Q: A phenylalanine on a target loop lies against several side chains of this 94-residue minibinder. The target is a DUF1573 domain-containing protein from Bacteroides.

Target sequence: MKRNELKGLKIGQIYKVDFLLENAGNFPLFLNDISASCGCTIPEYEHRCVAPGKKTKITIKITPPSLGYFRKKLTVFCNIKEGSIQLILKGIVEK

Starting binder: GKNIVLKIRAEGEKVSPEEAIKILEERKKELPEKDRKKVEKFIELLKKNPDAKVLVAIDENGNMYVLAEVKGRNYSLVFKLEKGKPARIPPYEQ

Modelled complex:
């Protein structure tokens, strides 16, 4: 589980967080889908496969929905043994 | 901002072109016509190239991924099977 804590966020503003996924395996990496539990987090990513040793970028657009602490999960479905990985975004939204 | 780097491992196992063809023939029956045509073209590629190097990966969600190296070129095919639903074949780059 990868932690990313954001501070100083304001309601109604759009923020972006980048995750780089490196394919350390021997087979092309396919990002099949990215599911978010909240419409406040919108993933943007390329649908092309990622060759062994290469990286791909996932950008998460965040529009904070309320004040205070938030913890949001996105699930990246891909062709690894586990079938998916989870991205966790944590932060504090201030006036 | 800052970039967060994650290392993950996409891994496949070697299979013969003949074994891959058998698996693909079975799986194509559950696909929409458009996606079935793509699988059929991949099967024909394997039939014409019995010396192709084929790798297969299966994830815990039951999705199947096929990579074939034929005369120095890479071809890939993805089956995303869900219970009782057609597989979705995402676009990919050679």
């Amino acid at each position: 589980m990868k932690r990313n804590e954001l501070k100083g966020l304001k309601i109604g503003q759009i923020y972006k967080v980048d995750f780089l996924l490196e394919n350390a395996g021997n087979f092309p990496l396919f990002l099949n889908d990215i599911s978010a539990s909240c419409g406040c987090t919108i993933p943007e990513y390329e649908h092309r496969c990622v060759a062994p040793g290469k990286k791909t970028k996932i950008t998460i657009k965040i529009t904070p929905p309320s004040l205070g602490y938030f913890r949001k999960k996105l699930t990246v479905f891909c062709n690894i043994k586990e079938g998916s990985i989870q991205l966790i975004l944590k932060g504090i939204v201030e006036k | 901002g800052k970039n967060i780097v994650l290392k993950i491992r996409a891994e496949g196992e070697k299979v013969s072109p003949e074994e891959a063809i058998k698996i693909l023939e079975e799986r194509k029956k559950e696909l929409p016509e458009k996606d079935r045509k793509k699988v059929e073209k991949f099967i024909e590629l394997l039939k014409k190239n019995p010396d192709a190097k084929v790798l297969v990966a299966i994830d815990e969600n039951g999705n199947m991924y096929v990579l074939a190296e034929v005369k120095g070129r890479n071809y890939s095919l993805v089956f995303k099977l869900e219970k009782g639903k057609p597989a979705r074949i995402p676009p990919y780059e050679q």

How do they meet?

A: That residue, target F27, touches binder A10, L55, Y65 and L67. Nearby, the binder's first strand pairs with the target backbone from D18 to A24. All structures here are predicted, and the binding verdicts are computed from them rather than measured. Each design is compared with the parent, the best binder so far.

Q: How does I8M/R9V alter the way the binder recognises the target?

A: Predicted recognition is essentially unchanged. Methionine keeps isoleucine's hydrophobic contacts with target L21, L29, I80 and I85, while valine gives up arginine's hydrogen bond to the target's A24 backbone. The parent stays.

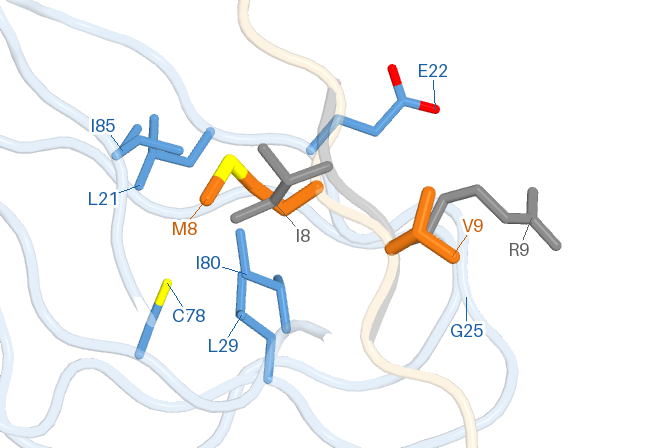
I8M/R9V, with old side chains gray, new ones orange and target residues blue, including L21, L29, I80 and I85. These views use one predicted model apiece and draw its polar contacts as dashes; the text goes by what most predictions agree on, which may be fewer bonds.

Q: Would I8Y/A10E be a step backward?

A: Yes, predicted binding worsens. The parent's I8 and A10 both touch target L29 and make backbone hydrogen bonds. The variant cannot be placed reliably, so contacts cannot explain the decline.

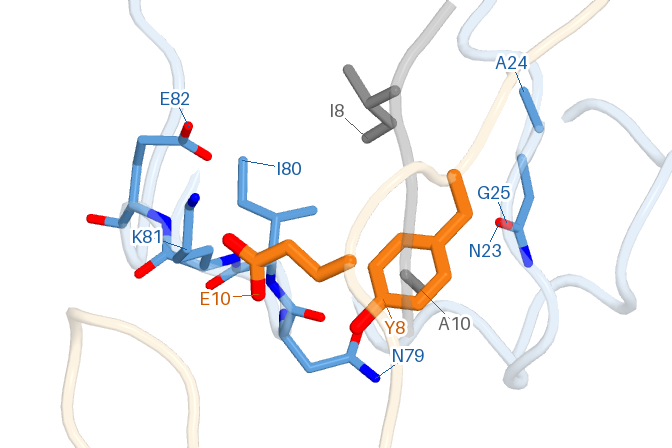
I8Y/A10E laid onto the parent's pose, near target N23, A24, N79 and I80.

Q: Could E11M/G12I cost the binder some grip?

A: Yes, the modelled grip loosens. In the parent, E11 only grazes the target, and the G12 backbone bonds to target N26. The loop may need glycine's flexibility, but the variant's placement is too uncertain to tell.

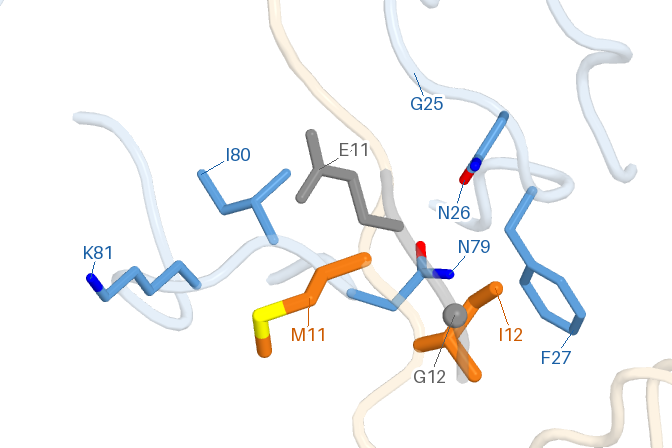
E11M/G12I beside target G25, N26, F27 and N79.

Q: Is N3L/E60H a gain or a loss for binding?

A: Seemingly a wash, as predicted. Binder position 3 moves from target L20 to D18, and position 60 trades target K81 and E82 for N32. Neither substitution is kept.

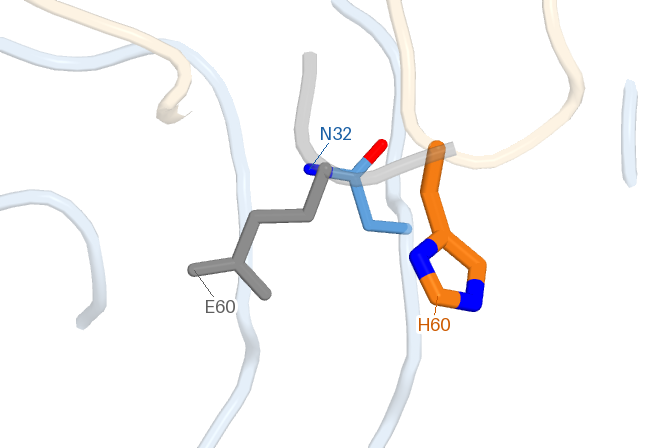
E60H near target N32, with the old binder laid onto the new pose.

Q: Does V5D/L67M represent an improvement?

A: No, computed binding is neither better nor worse. Aspartate largely loses valine's contact with target L20, while methionine, hydrophobic like leucine, still rests against target F27 and P28.

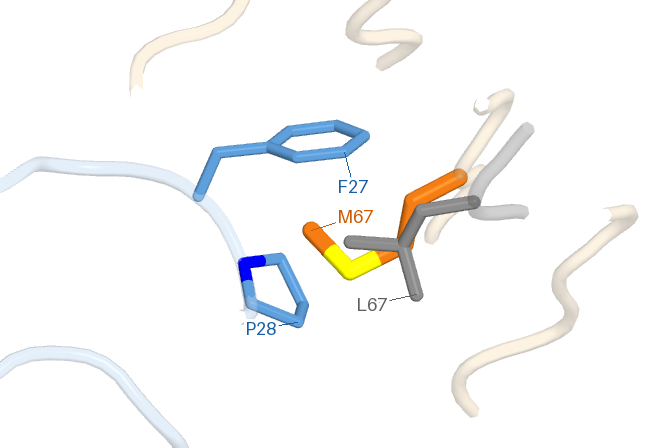
L67M beside target F27 and P28.

Q: How does I4V/A57Y alter recognition?

A: Predicted recognition stays about level, though the pose shifts. Binder position 4 loses its backbone bonds to target D18 and L20. Tyrosine reaches target N79, I80 and K81 where alanine had no lasting contact, perhaps compensating.

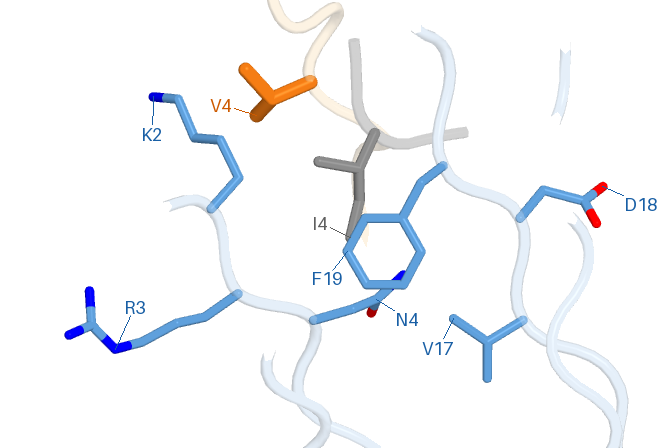
I4V near target K2, N4, D18 and F19.

Q: Would I4P/L55A set the binder back?

A: No, the prediction is more like standing still. Proline, which has no backbone amide hydrogen, loses the pairing with target D18 and L20 and touches target K2 instead. Alanine still reaches target F27.

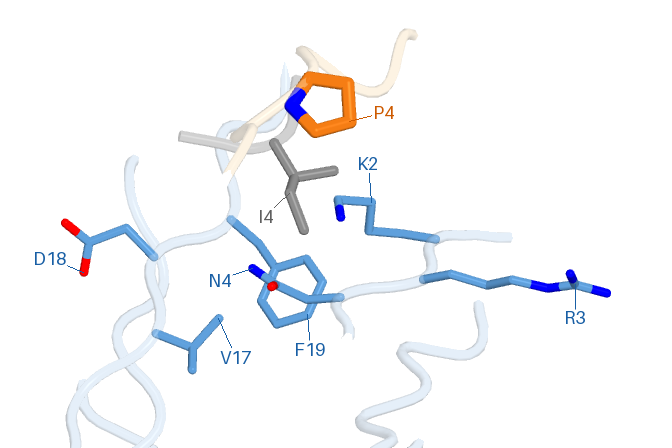
I4P near target K2, N4, D18 and F19.

Q: Could N3T/I8Y weaken the grip?

A: No, the expected grip stays as before. Binder position 3 shifts from target L20 to D18. Tyrosine keeps the strand pairing and touches target L21, I80 and I85, though not L29. That tolerance casts suspicion on A10E in the earlier I8Y/A10E design.

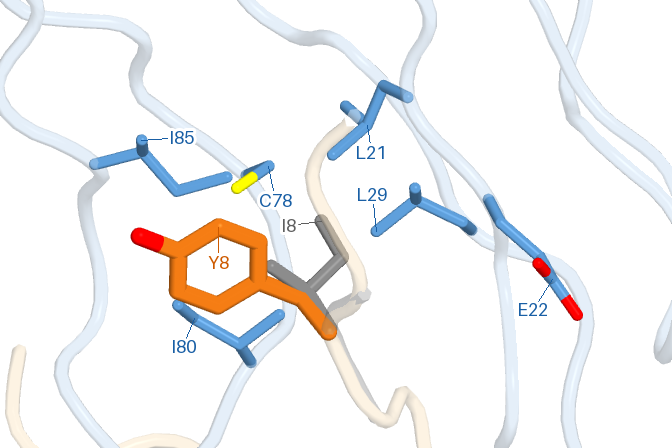
I8Y among target L21, L29, I80 and I85.

Q: Is I8A/D59T a gain or a loss?

A: Seemingly a large gain in predicted binding, and this design becomes the parent. Alanine releases target I80 and I85 but keeps L21, L29 and the strand pairing. Threonine retains aspartate's contact with target G83 and adds N79. Binder E11 now bonds to target N79, while binder A10 loses its backbone bonds. A smaller side chain and one less charge may let the surfaces settle differently, but neither substitution can be credited alone.

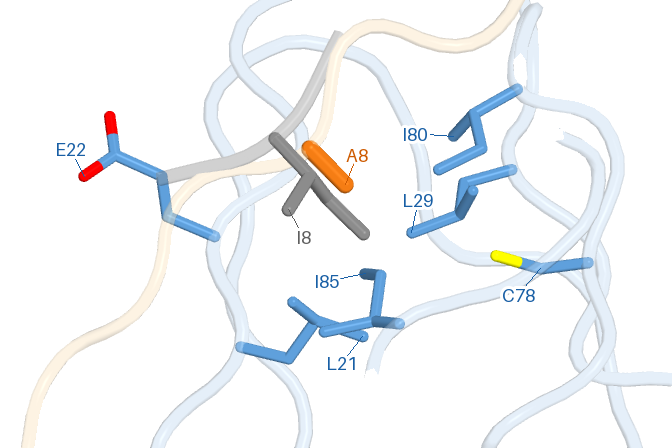
I8A among target L21, L29, I80 and I85.

Q: Does R9P/S76L improve binding?

A: No, it is a large predicted regression. Proline leaves target A24 and G25 for F27 and N79, and binder I4 loses its bond to target D18. Leucine touches target F30, as serine does. Since the R9V design tolerates losing arginine, proline's rigid backbone may be the trouble.

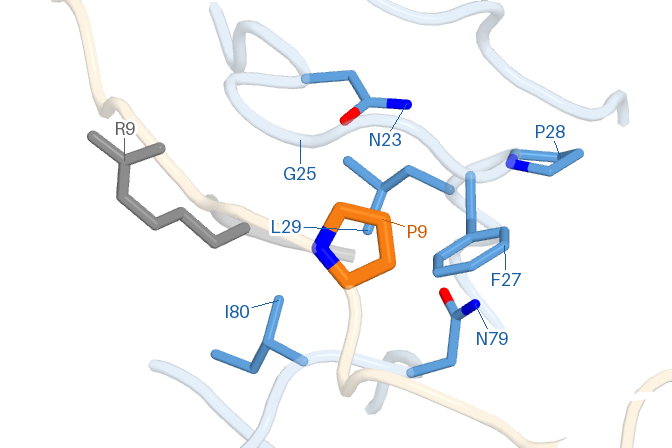
R9P near target G25, F27 and N79.

Q: What does N61L/S76I do to recognition?

A: Predicted recognition improves, making this the new parent. Leucine gives up asparagine's hydrogen bond to target G83 but stays against it and adds F77. Isoleucine spans target F27 and F30, where serine reaches only F30. Both plausibly help by covering aromatic surface with hydrocarbon. Binder A10 and G12 also regain backbone bonds to the target's F27 loop, as binder E11 releases target N79.

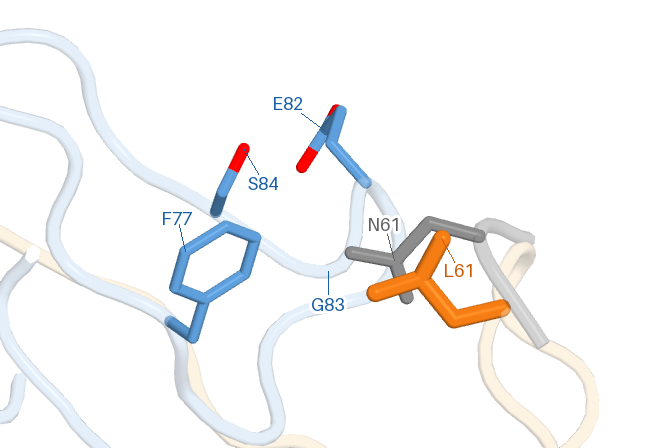
N61L beside target F77, E82, G83 and S84.

Q: Would K2H/A10Y be a step backward?

A: Yes, modelled binding worsens sharply. Histidine preserves the backbone bond to target D18. Tyrosine loses alanine's backbone bonds to target N26 and F27 and swaps L29 for N79, suggesting that the ring is too bulky for alanine's niche.

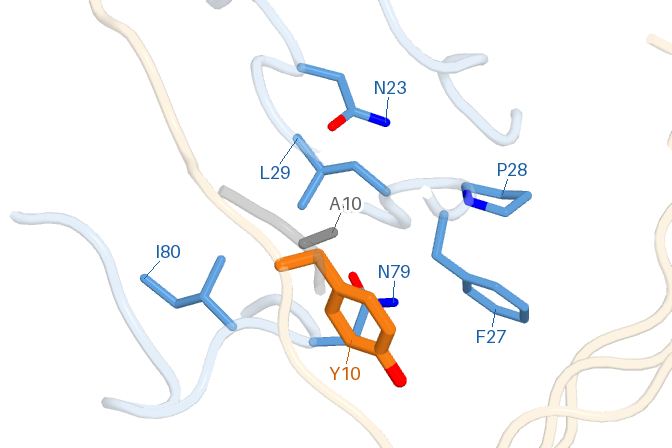
A10Y near target F27, L29 and N79.

Q: Could R9H/Y65I cost some grip?

A: Yes, the predicted grip loosens greatly. Histidine keeps arginine's contacts with target A24, but isoleucine loses tyrosine's contacts with target F27 and F30, retaining only N79. Lost aromatic packing is a likely cause, though binder A10 and G12 also lose backbone bonds.

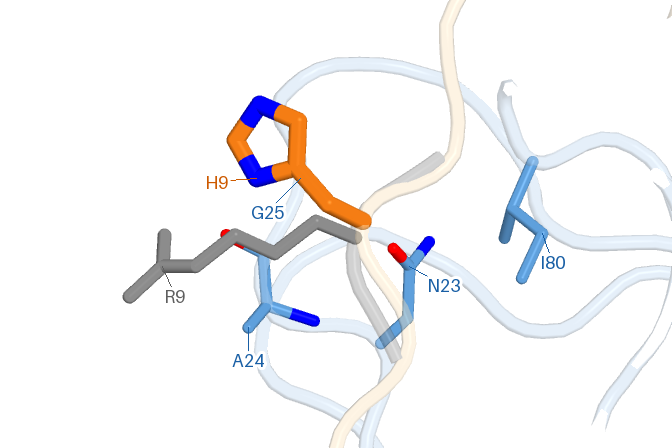
R9H beside target N23, A24, G25 and I80.

Q: Is Y65N/P90F a gain or a loss?

A: Seemingly a loss, by the prediction. Asparagine bonds to target N32 but abandons F27, F30 and N79. Phenylalanine keeps proline's contacts with target F30 and H47, though not R48. This again hints that binder Y65 matters, without isolating it.

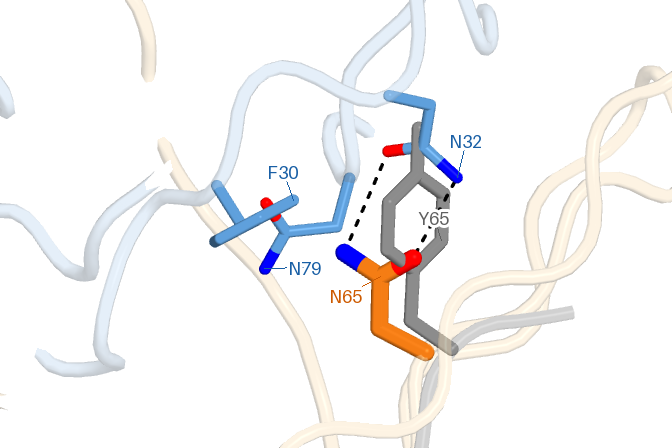
Y65N near target F30, N32 and N79, with the old binder laid onto the new pose.

Q: Does A8V/P90Q represent an improvement?

A: No, a computed regression. Valine keeps the strand pairing and trades target L21 for I80 and I85. Glutamine finds no stable partner where proline lies against target F30, H47 and R48. Either substitution could be responsible.

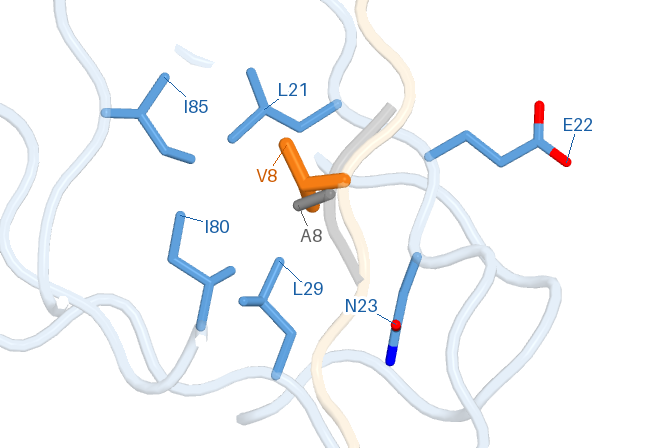
A8V among target L21, L29, I80 and I85.

Q: How does G1L/E60A alter recognition?

A: Predicted recognition becomes much worse. Leucine reaches target L6, whereas glycine only brushes target K16. Alanine keeps the backbone bond to target K81 but no longer lies against that residue. Glutamate's negative charge may suit the lysine, yet the earlier E60H design tolerates its removal, so the contacts do not fully explain this drop.

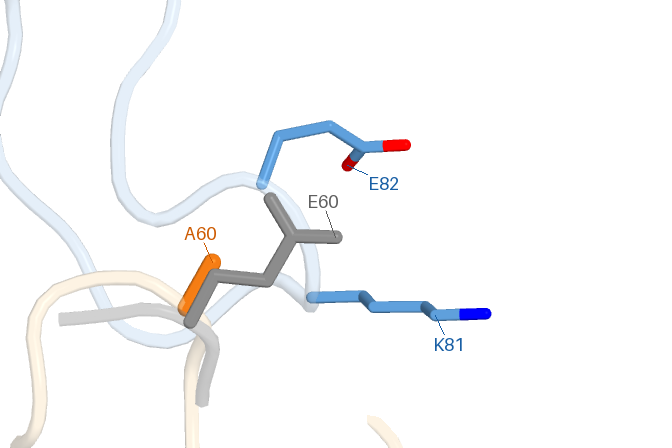
E60A beside target K81 and E82.

Q: Would K2E/K7R be a step backward?

A: No, predicted binding stands about still, and the parent stays. Binder position 2 loses its backbone bond to target D18. Arginine replaces lysine's packing against target E22 and A24 with a salt bridge to E22, possibly offsetting that loss.

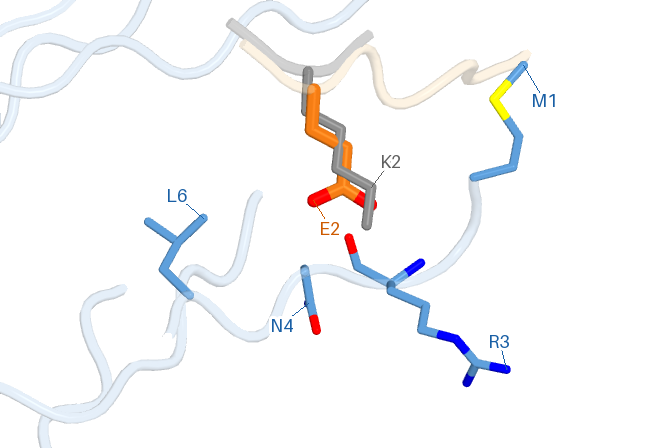
K2E near target M1, R3, N4 and L6.

Q: Which design is best overall?

A: The one carrying I8A/D59T/N61L/S76I, which is predicted to bind far better than the starting design, with a confidently modelled interface.

Its sequence: GKNIVLKARAEGEKVSPEEAIKILEERKKELPEKDRKKVEKFIELLKKNPDAKVLVAITELGNMYVLAEVKGRNYILVFKLEKGKPARIPPYEQ

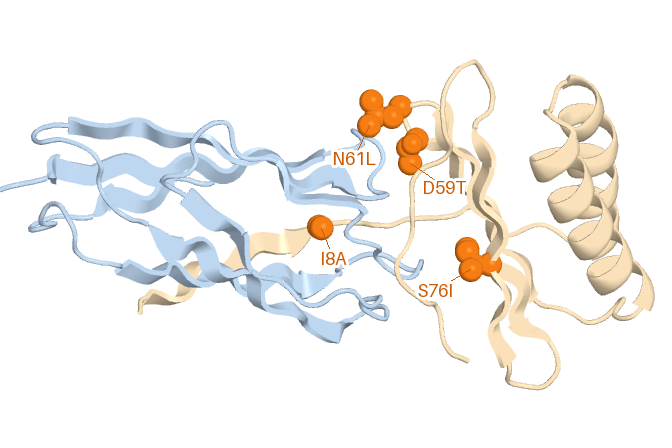
The whole final complex, with the target pale blue, the binder pale orange and side chains that differ from the start as orange spheres.

Q: What does this target want from a binder?

A: The predictions favor a binder strand paired with target D18 to A24, plus hydrophobic cover for target F27, F30 and F77. Because the substitutions come in pairs, preferences at single positions are inferences.

On the binder, they favor a small residue at 10, an aromatic ring at 65, and nonpolar side chains at 67 and 76 around target F27, with proline at 90 against target F30. Alanine at 8 works best alongside threonine at 59, although larger residues can fit at 8. Leucine at 61, paired with isoleucine at 76, extends the cover to target F77. Binder positions 3 to 5 are comparatively forgiving.

The binder changes to avoid, on these predictions, are proline at 9, bulk or charge at 10, and removal of the ring at 65. Replacing G12 or P90, or trimming E60 to alanine, also calls for caution.